Designing a nanobody against a DUF1907 domain-containing protein

How can a few short loops grip a surface that is greasy and charged at once? The site considered here, on a DUF1907 domain-containing protein from Strongyloidea, poses that problem. An exposed strand offers oily side chains interleaved with polar and charged ones, and neighbouring helices and loops add more of both. An oily side chain placed against a charge wastes that charge, and a charge placed against an oily patch must give up water for little return. The binder is a nanobody, which reaches the site mainly through its second and third loops, CDR2 and CDR3. Every structure here is a computer model, and every binding outcome is a prediction computed from such models, not a laboratory measurement.

Target sequence: MGDLGVSAQPGPGEVVHIKCSQRIGKESFPQCIQESLARHYGQSCVSLAGIFALLRGNASVHIAPDFPDKSFRSREEFDQWLQIFNLSAPLICASVINSYDPGFGLRMHHTHCYSSHNDAGHFNNDITPETVEYEGWFTAAEKIYRID

Starting nanobody sequence: DVQLVESGGGLVQPGGSLRLSCAASGRTSSIDAMGWFRQAPGKEREFVVAISRGGITVDAVSLEGRFTISRDNAKNTVYLQINSLRPEDTAVYYCASAEEFVPIGTLTSSNYDYWGQGTLVTVSS

Computed backbone of the complex, before any changes:
Amino acid sequence: MGDLGVSAQPGPGEVVHIKCSQRIGKESFPQCIQESLARHYGQSCVSLAGIFALLRGNASVHIAPDFPDKSFRSREEFDQWLQIFNLSAPLICASVINSYDPGFGLRMHHTHCYSSHNDAGHFNNDITPETVEYEGWFTAAEKIYRID
Amino acid sequence: DVQLVESGGGLVQPGGSLRLSCAASGRTSSIDAMGWFRQAPGKEREFVVAISRGGITVDAVSLEGRFTISRDNAKNTVYLQINSLRPEDTAVYYCASAEEFVPIGTLTSSNYDYWGQGTLVTVSS
């Protein structure tokens, strides 16, 4: 049982404070972080967990708003209700980012966001690359295996 | 090879501000990360802030946002704006560069390939 419990990582408990403005590429903020981790750490598993805010700009999100007062008649009607929205800053997002999946079915990054309209959804990307501003706080985490 | 030259250090009063510069020369196209470390007398060198070529920044949370880095890629220069200076900010400030920007990896001095000579900042009345 060779590598039991060991992760190749920077020290736990350190917090990195990340800021950026203006998106140059197509990759989202969490995806850019994920790709840099993957390039640097190779097959060593390093996980970051953190919170980031979209401070300026707009984002595309999938949102499941509060259910309407009417019943859905079909799966298609429900799927149409789960839509992509354009949300304005500020948005607060919680994100887990992994450098490598050693076969556990980990998502390489997964981000949920919350808006001022009391919605919860999945962050896709900003849609305002010229004006976007992000601020986030991330820490290295022990490897967390998925249960679901 | 890469050469890094810091400038802008000096004597400043508590509560004041100072702007440091670091100019890179040589193989500057290979540089992704540029950052600042500092070393106070009798202390270990500590991370202050870093920036990628694309403008992503990482800083030390303990410095409470008083340190701001910016980068001019056309001039191969990074700047460190230090505000609300305190006596404990007295240190030699070092510029460093690396070929790869990795957010959490920027905290570790051994991940940087090239270093400047340092510029002294003294905060006293």
């Amino acid at each position: 049982m060779g590598d039991l419990g060991v992760s190749a990582q920077p020290g736990p408990g350190e917090v990195v404070h990340i800021k950026c403005s203006q998106r140059i590429g197509k990759e989202s903020f969490p995806q850019c972080i994920q790709e840099s981790l993957a390039r640097h750490y190779g097959q060593s598993c390093v996980s970051l967990a953190g919170i980031f805010a979209l401070l300026r700009g707009n984002a595309s999100v999938h949102i499941a708003p509060d259910f309407p007062d009417k019943s859905f008649r079909s799966r298609e009607e429900f799927d149409q209700w789960l839509q992509i929205f354009n949300l304005s800053a500020p948005l607060i997002c919680a994100s887990v980012i992994n450098s490598y999946d050693p076969g556990f079915g980990l998502r390489m990054h997964h981000t949920h966001c919350y808006s001022s309209h009391n919605d919860a959804g999945h962050f896709n990307n900003d849609i305002t690359p010229e004006t976007v501003e992000y601020e986030g706080w991330f820490t290295a985490a022990e490897k967390i295996y998925r249960i679901d | 090879d890469v050469q890094l030259v810091e400038s802008g250090g000096g004597l400043v009063q508590p509560g004041g501000s100072l702007r440091l510069s670091c100019a890179a020369s040589g193989r500057t196209s290979s540089i992704d990360a540029m950052g600042w470390f500092r070393q106070a007398p009798g202390k270990e060198r500590e991370f202050v802030v870093a920036i990628s070529r694309g403008g992503i920044t990482v800083d030390a949370v303990s410095l409470e946002g008083r340190f701001t880095i910016s980068r001019d890629n056309a001039k191969n220069t990074v700047y460190l704006q230090i505000n609300s200076l305190r006596p404990e900010d007295t240190a030699v400030y070092y510029c460093a560069s690396a070929e790869e920007f990795v957010p959490i990896g920027t905290l570790t001095s051994s991940n940087y390939d090239y270093w400047g000579q340092g510029t002294l900042v003294t905060v006293s009345s």

Numbers run sequentially along each chain, so the nanobody's do not follow an antibody numbering scheme. The starting nanobody is the first "current lead", and each candidate is compared with the lead of its moment.

How would a candidate with Ile56→Gln, Asp59→Trp and Glu100→Tyr be expected to bind relative to the current lead? It is likely worse, so the starting nanobody remains the lead. In the lead, Ile56 in CDR2 rests against the target's Cys20. Asp59, also in CDR2, holds the target's His17 through both its backbone and its side chain, and Glu100 in CDR3 hydrogen-bonds to the target's His40. The model does not settle where the three new side chains go. One plausible reason for the loss is that two acids, each beside a target histidine, give way to uncharged aromatics, but the mutations came together and none can be singled out.

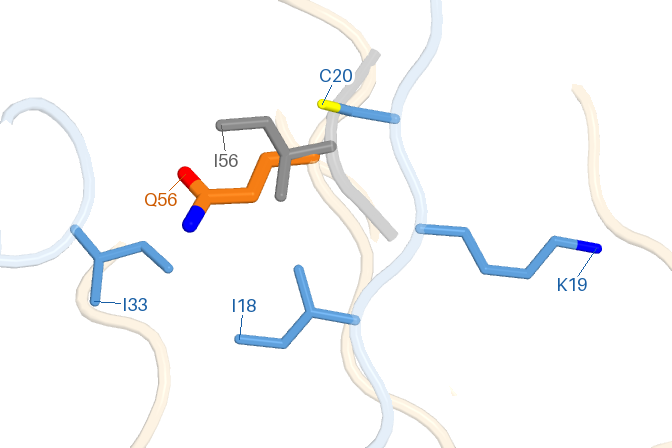
Ile56→Gln in orange over the earlier gray side chain, laid onto the earlier design's pose, with target residues Ile18, Lys19, Cys20 and Ile33 in blue. The close-ups each come from a single predicted structure, whose polar contacts are dashed; the text follows the consensus of the predictions, so the two can differ.

Were the binder to carry Gly105→Val and Leu107→Arg, how would it fare against the current lead? It is predicted to do far better, and it becomes the current lead. Both positions are in CDR3. Gly105 only grazed the target's Tyr41, whereas Val105 lies against the target's His40. Leu107 sat against the target's Val16. Arg107 keeps that contact, forms a salt bridge with the target's Glu14, and uses its side chain to hydrogen-bond to the backbone of the target's Val15. The pairing of opposite charges probably helps, though the two mutations are not tested apart. Elsewhere, the binder's Val58 moves from the target's Val16 to its Ile18.

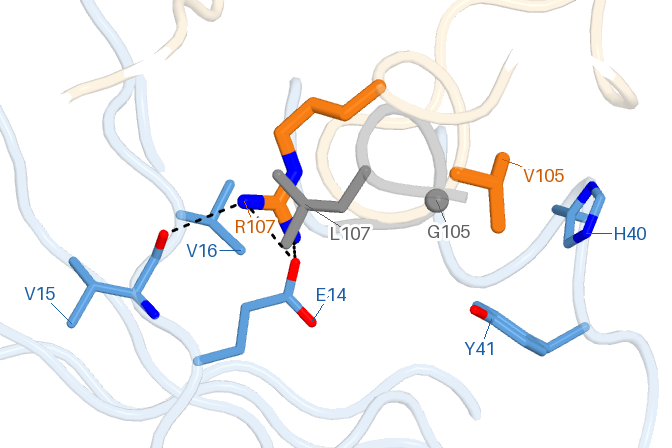
Leu107→Arg and Gly105→Val, with target residues Glu14, Val15, Val16, His40 and Tyr41.

What is the expected outcome of Asp32→Gln, Phe101→His and Pro103→Ser? Binding is probably much diminished, and the current lead stays in place. Asp32, in CDR1, has no lasting contact with the target, Phe101 in CDR3 just meets the target's Ser36, and Pro103 in CDR3 rests on the target's Ile18. None of the replacements is placed reliably. Serine is smaller and more polar than proline, so it may cover Ile18 less well, but the share of each mutation is unknown.

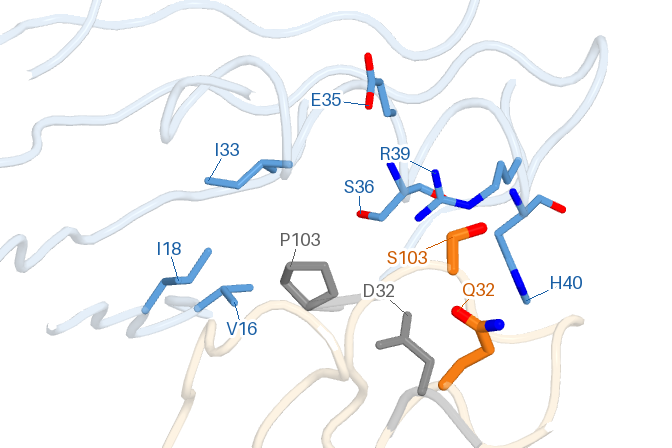
Pro103→Ser and Asp32→Gln laid onto the earlier design's pose, with target residues including Ile18, Ile33, Ser36 and His40.

Would a candidate with Ile56→Arg and Asn111→Phe outcompete the current lead? No, it would plausibly lose by a wide margin, and it is not carried forward. Ile56 covers the target's Cys20 from CDR2, while Asn111 in CDR3 lightly touches the target's His40. The model gives no dependable position for either new side chain. Arginine brings a positive charge to an oily contact that has the target's Lys19 next door, which may be part of the trouble.

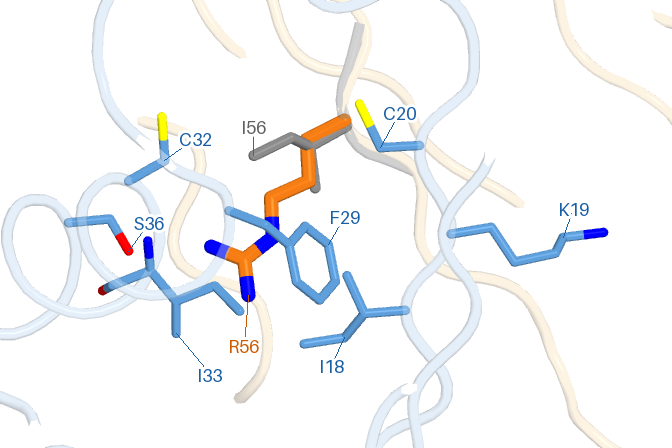
Ile56→Arg laid onto the earlier design's pose, with target residues including Ile18, Lys19, Cys20 and Ile33.

How do Gly54→Asp, Val58→Ser and Asp59→Gly, all in CDR2, affect the binder compared with the current lead? The candidate probably underperforms, and the lead is unchanged. Gly54 had skimmed the target's Gln22 and Ile24, and Asp54 now leans on Ile24. Val58 had rested on the target's Ile18, and Ser58 instead hydrogen-bonds through its side chain to the backbone of His17. Gly59 keeps only the backbone bond to His17. In CDR3, the unchanged Glu100 loses its bond to His40. A likely contributor is that glycine has no side chain with which to hold His17 as aspartate did.

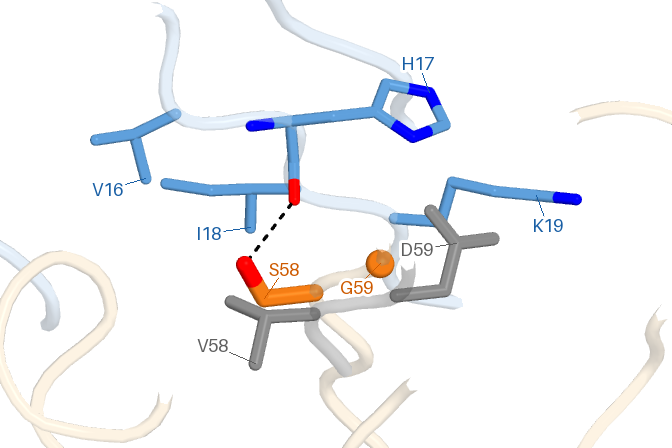
Val58→Ser and Asp59→Gly, with target residues Val16, His17, Ile18 and Lys19.

What binding is expected of Glu100→Gln with Phe101→Met, relative to the current lead? It is likely far worse, so the lead stands. Gln100 sits near the target's Arg39 and His40 but no longer makes the hydrogen bond that Glu100 made to His40. Met101 stays at the edge of the target's Ser36, much as Phe101 did, and Val58 loses its contact with Ile18. Glutamine is close to glutamate in size but carries no negative charge, which may matter beside a basic arginine. The change at position 101 could also contribute.

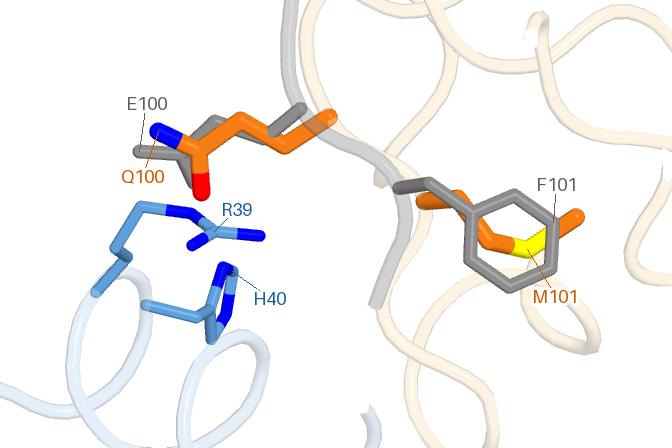
Glu100→Gln and Phe101→Met, with target residues Arg39 and His40.

Were the binder to carry Arg53→Ser and Glu100→Gly, how would it compare with the current lead? It is predicted to be much worse, and the lead is kept. Arg53, in CDR2, only brushes the target's Ile24, while Glu100 hydrogen-bonds to His40. Neither replacement is modelled reliably. Glycine removes the acidic side chain altogether, a plausible cause that this pair of mutations cannot prove.

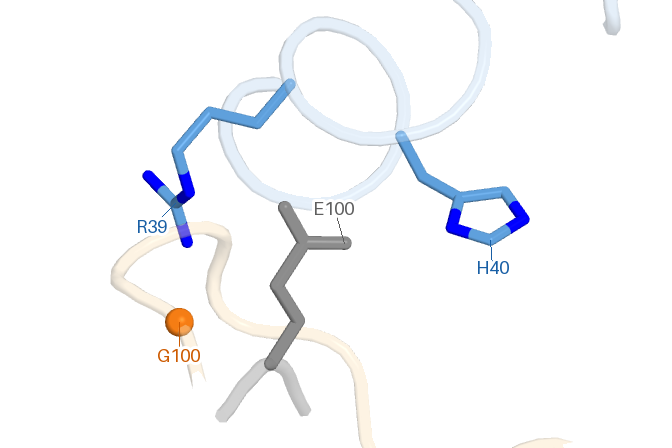
Glu100→Gly laid onto the earlier design's pose, with target residues Arg39 and His40.

What is the expected outcome of Val105→Arg and Asn111→Asp? Binding is probably about the same, so the current lead is retained. Arg105 stays against the target's His40 and adds a hydrogen bond to it, while Asp111 gives up the light touch that Asn111 had there. Val58 gains a contact with the target's Val16, and Ile104 gains contacts with Val16 and Tyr41, but Val102 loses its contact with the target's Leu37. Gains and losses may simply offset each other.

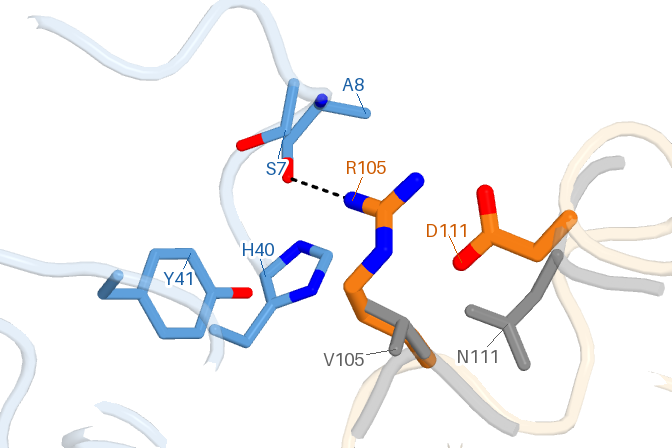
Val105→Arg and Asn111→Asp, with target residues Ser7, Ala8, His40 and Tyr41.

Would Gly55→Pro, Ile104→Thr and Thr108→Arg together outcompete the current lead? Yes, plausibly they would, and this candidate becomes the current lead. In CDR2, Gly55 had skimmed the target's Lys19, Cys20 and Ser21, and Pro55 settles on Gln22. In CDR3, Ile104 had rested on the target's Leu37 and Leu48; Thr104 keeps Leu48 and hydrogen-bonds to Tyr41. Arg108 just reaches the target's Pro10, where Thr108 had no lasting contact. Val58 gains Val16, while Glu100 loses its hydrogen bond to His40 and Val102 its contact with Leu37. Threonine, small and partly polar, may suit a spot between a leucine and a tyrosine, but credit belongs to the trio.

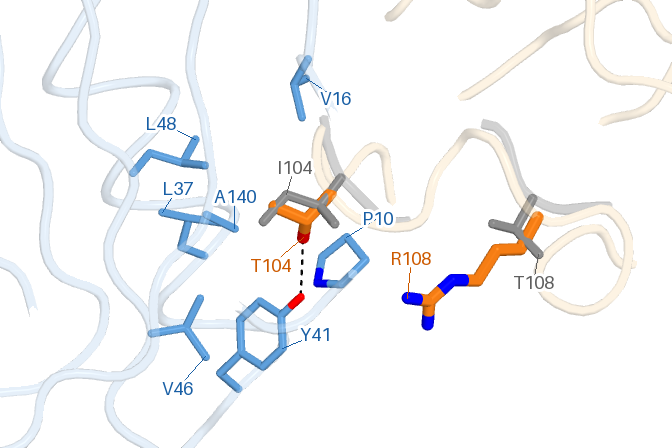
Ile104→Thr and Thr108→Arg, with target residues including Pro10, Leu37, Tyr41 and Leu48.

How do Gly54→Val and Glu100→Pro affect the binder compared with the current lead? They probably make it far worse, and the lead does not change. Gly54 passes close to the target's Gln22 and Ile24, and Glu100 now lies near His40 without a hydrogen bond. The model is unsure of both new residues. Proline again removes the negative charge at position 100, which may count even without that bond, though valine at 54 could share the blame.

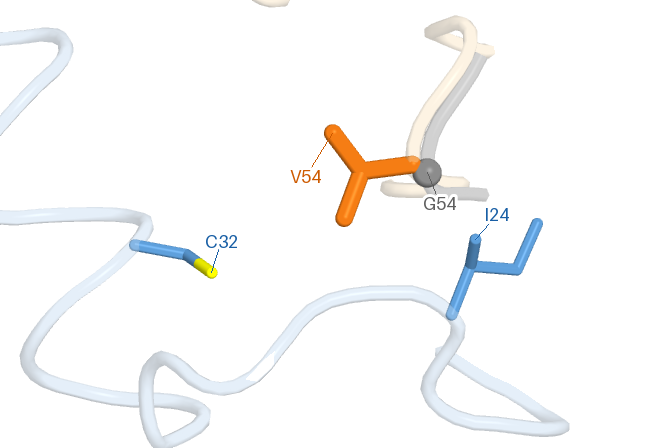
Gly54→Val laid onto the earlier design's pose, with target residues Ile24 and Cys32.

How would Gly54→Trp with Ile56→Asp, both in CDR2, be expected to bind relative to the current lead? It is likely much worse, and the lead remains. Gly54 skims Gln22 and Ile24 on the target, and Ile56 rests on its Cys20. Neither new side chain has a trustworthy position. Aspartate puts a charge where an oily side chain had been, a probable handicap, while the bulk of tryptophan may also be hard to fit.

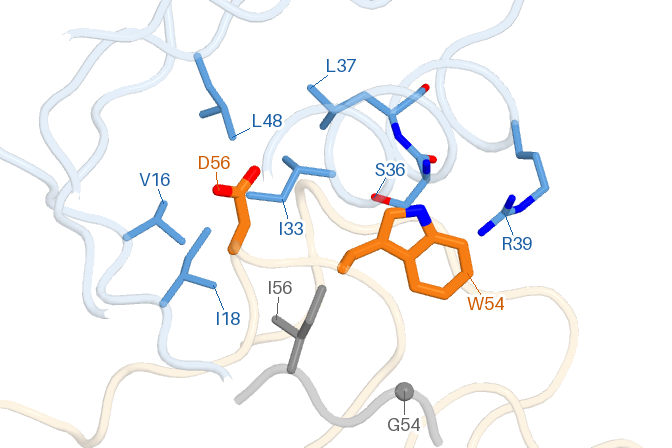
Gly54→Trp and Ile56→Asp laid onto the earlier design's pose, with target residues including Val16, Ile18, Ile33 and Leu37.

Were the binder to carry Phe101→Val and Arg107→Tyr, how would it fare against the current lead? It is predicted to fare far worse and is set aside. Phe101 lightly meets the target's Ser36. Arg107 lies along the target's Glu14, forms a salt bridge with it, and hydrogen-bonds through its side chain to the backbone of Val15. The replacements are not confidently placed. Tyrosine has no positive charge to offer Glu14, a likely part of the loss.

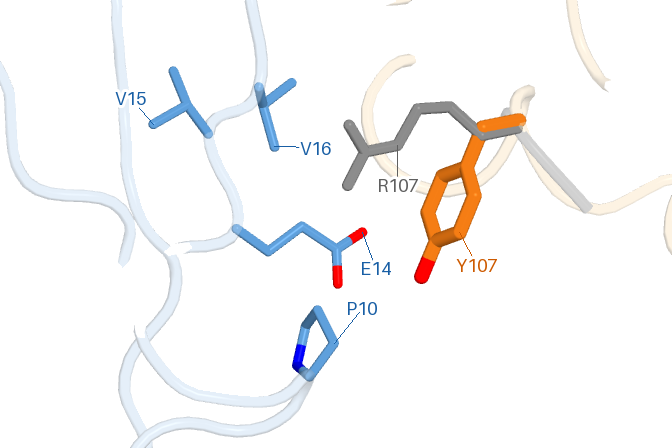
Arg107→Tyr laid onto the earlier design's pose, with target residues Pro10, Glu14, Val15 and Val16.

What is the expected outcome of Val105→Pro and Arg107→Pro? Binding is probably greatly diminished, so the current lead carries on. Val105 sits against the target's His40, and Arg107 makes the salt bridge to Glu14 and the bond to the backbone of Val15. The model cannot place either proline with confidence. Proline at 107 cannot supply the positive charge, and two new prolines may also change the shape of the loop.

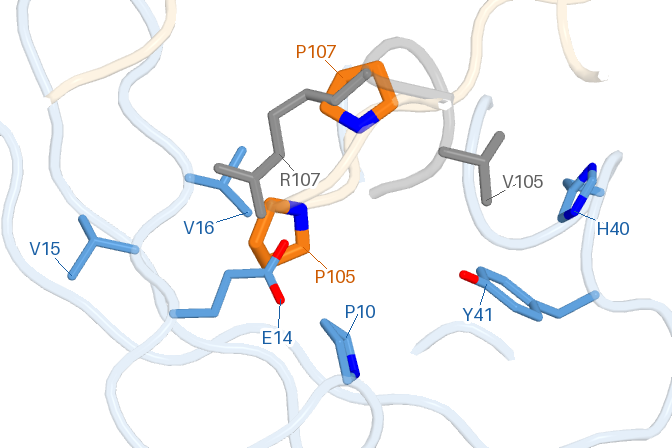
Val105→Pro and Arg107→Pro laid onto the earlier design's pose, with target residues including Glu14, Val15, His40 and Tyr41.

Would a candidate with Gly54→Asn and Thr106→Val outcompete the current lead? Yes, plausibly it would, and it takes over as the current lead. Asn54 still only skims the target's Gln22 and Ile24, now reaching Cys32 as well. Position 106, in CDR3, has no lasting contact with the target before or after. These small differences do not really explain the gain, and the two mutations are not separated.

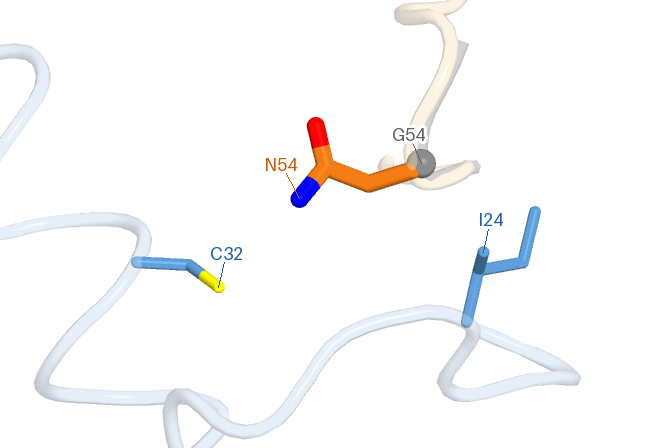
Gly54→Asn, with target residues Ile24 and Cys32.

How do Arg53→Tyr, Glu100→Leu and Phe101→Val affect the binder compared with the current lead? The candidate probably underperforms by a wide margin, and the lead is kept. Arg53 brushes the target's Ile24, Glu100 lies close to Arg39 and His40, and Phe101 touches Ser36. None of the new side chains is reliably positioned. Leucine puts an oily group where an acid had faced basic neighbours, a plausible but unisolated cause.

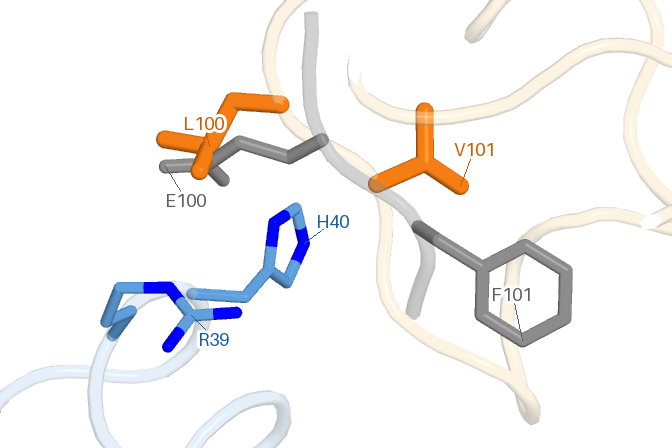
Glu100→Leu and Phe101→Val laid onto the earlier design's pose, with target residues Arg39 and His40.

What binding is expected of Phe101→Ile and Pro103→Leu, relative to the current lead? It is likely far worse, and the lead holds. Yet the contacts look richer: Pro103 rested on the target's Ile18 alone, while Leu103 reaches Val16, Ile18, Ile33 and Leu48. Ile56 and Val58 also gain Ile18, and the side chain of Thr57 gains a hydrogen bond to the backbone of Lys19. Ile101 stays beside Ser36, as Phe101 did. The contacts do not explain the loss, and they warn against judging a design by how much it touches.

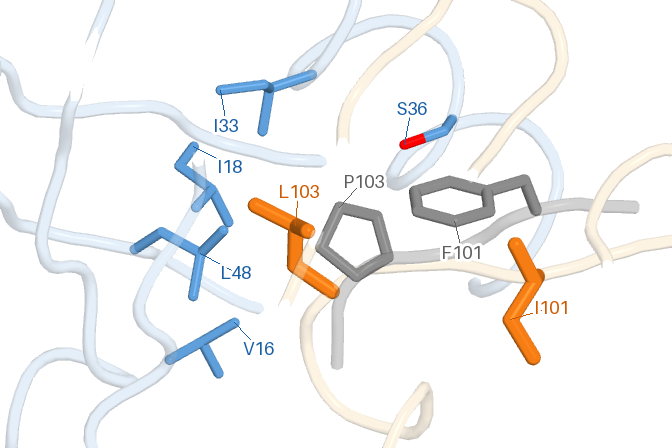
Pro103→Leu and Phe101→Ile, with target residues Val16, Ile18, Ile33, Ser36 and Leu48.

Were the binder to carry Val58→Ile and Pro103→Gln, how would it compare with the current lead? It is predicted to be far worse, and the lead is unchanged. Val58, in CDR2, rests on the target's Val16, and Pro103 on its Ile18. Neither new side chain is confidently modelled. Glutamine sets a polar group against oily Ile18, which may be a poor match, while the extra bulk of isoleucine at 58 may or may not matter.

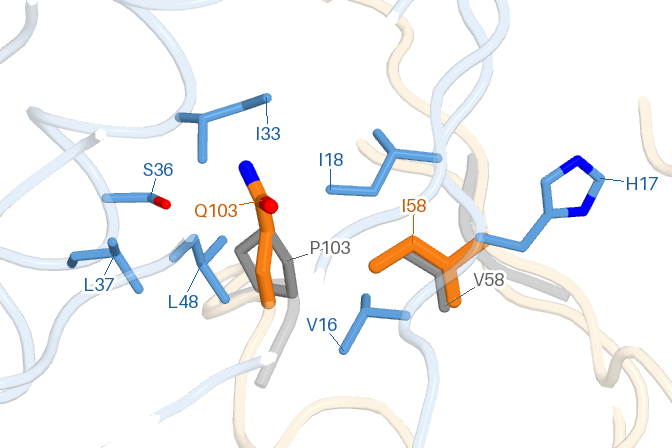
Pro103→Gln and Val58→Ile laid onto the earlier design's pose, with target residues including Val16, His17, Ile18 and Leu48.

The best design overall is therefore the candidate that introduced Gly54→Asn and Thr106→Val, on top of Gly55→Pro, Ile104→Thr, Gly105→Val, Leu107→Arg and Thr108→Arg. It is predicted to bind far better than the starting nanobody, and its modelled interface is confident.

Best design sequence: DVQLVESGGGLVQPGGSLRLSCAASGRTSSIDAMGWFRQAPGKEREFVVAISRNPITVDAVSLEGRFTISRDNAKNTVYLQINSLRPEDTAVYYCASAEEFVPTVVRRSSNYDYWGQGTLVTVSS

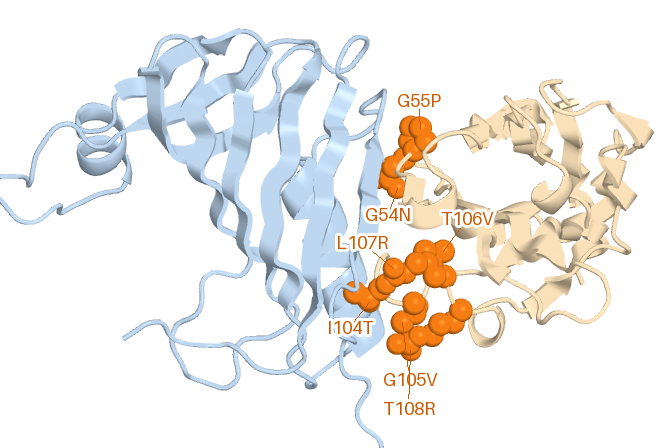
The whole complex, target pale blue and nanobody pale orange, with the side chains that differ from the start shown as orange spheres.

What, then, does this target want from a binder? In CDR3, the predictions favor a positive charge at position 107, where arginine pairs with the target's Glu14; tyrosine and proline there both accompany large losses. They favor keeping glutamate at 100, near the target's Arg39 and His40. Every replacement tried, whether polar, oily, aromatic or tiny, belongs to a losing candidate, although the hydrogen bond to His40 itself seems dispensable. Proline at 103, against the target's Ile18, and phenylalanine at 101, beside Ser36, are also best left alone, though the contacts do not fully say why and each was always changed alongside something else. Position 105 accepts valine and probably arginine, and threonine at 104 belongs to a winning set.

In CDR2, the predictions favor an oily side chain at 56 over the target's Cys20, with glutamine, arginine and aspartate all in losing candidates. They favor aspartate at 59, which holds His17 and, in the best design, also forms a salt bridge with Lys19. Valine at 58 suits the oily strand. Asparagine at 54 and proline at 55 come with gains, whereas aspartate, valine and tryptophan at 54 come with losses. What to avoid, then, is removing the charges that face opposite charges, putting polar groups over the oily strand, and trusting added contacts alone. Because the mutations were tested in groups, each of these lessons is a good first guess, not a settled rule.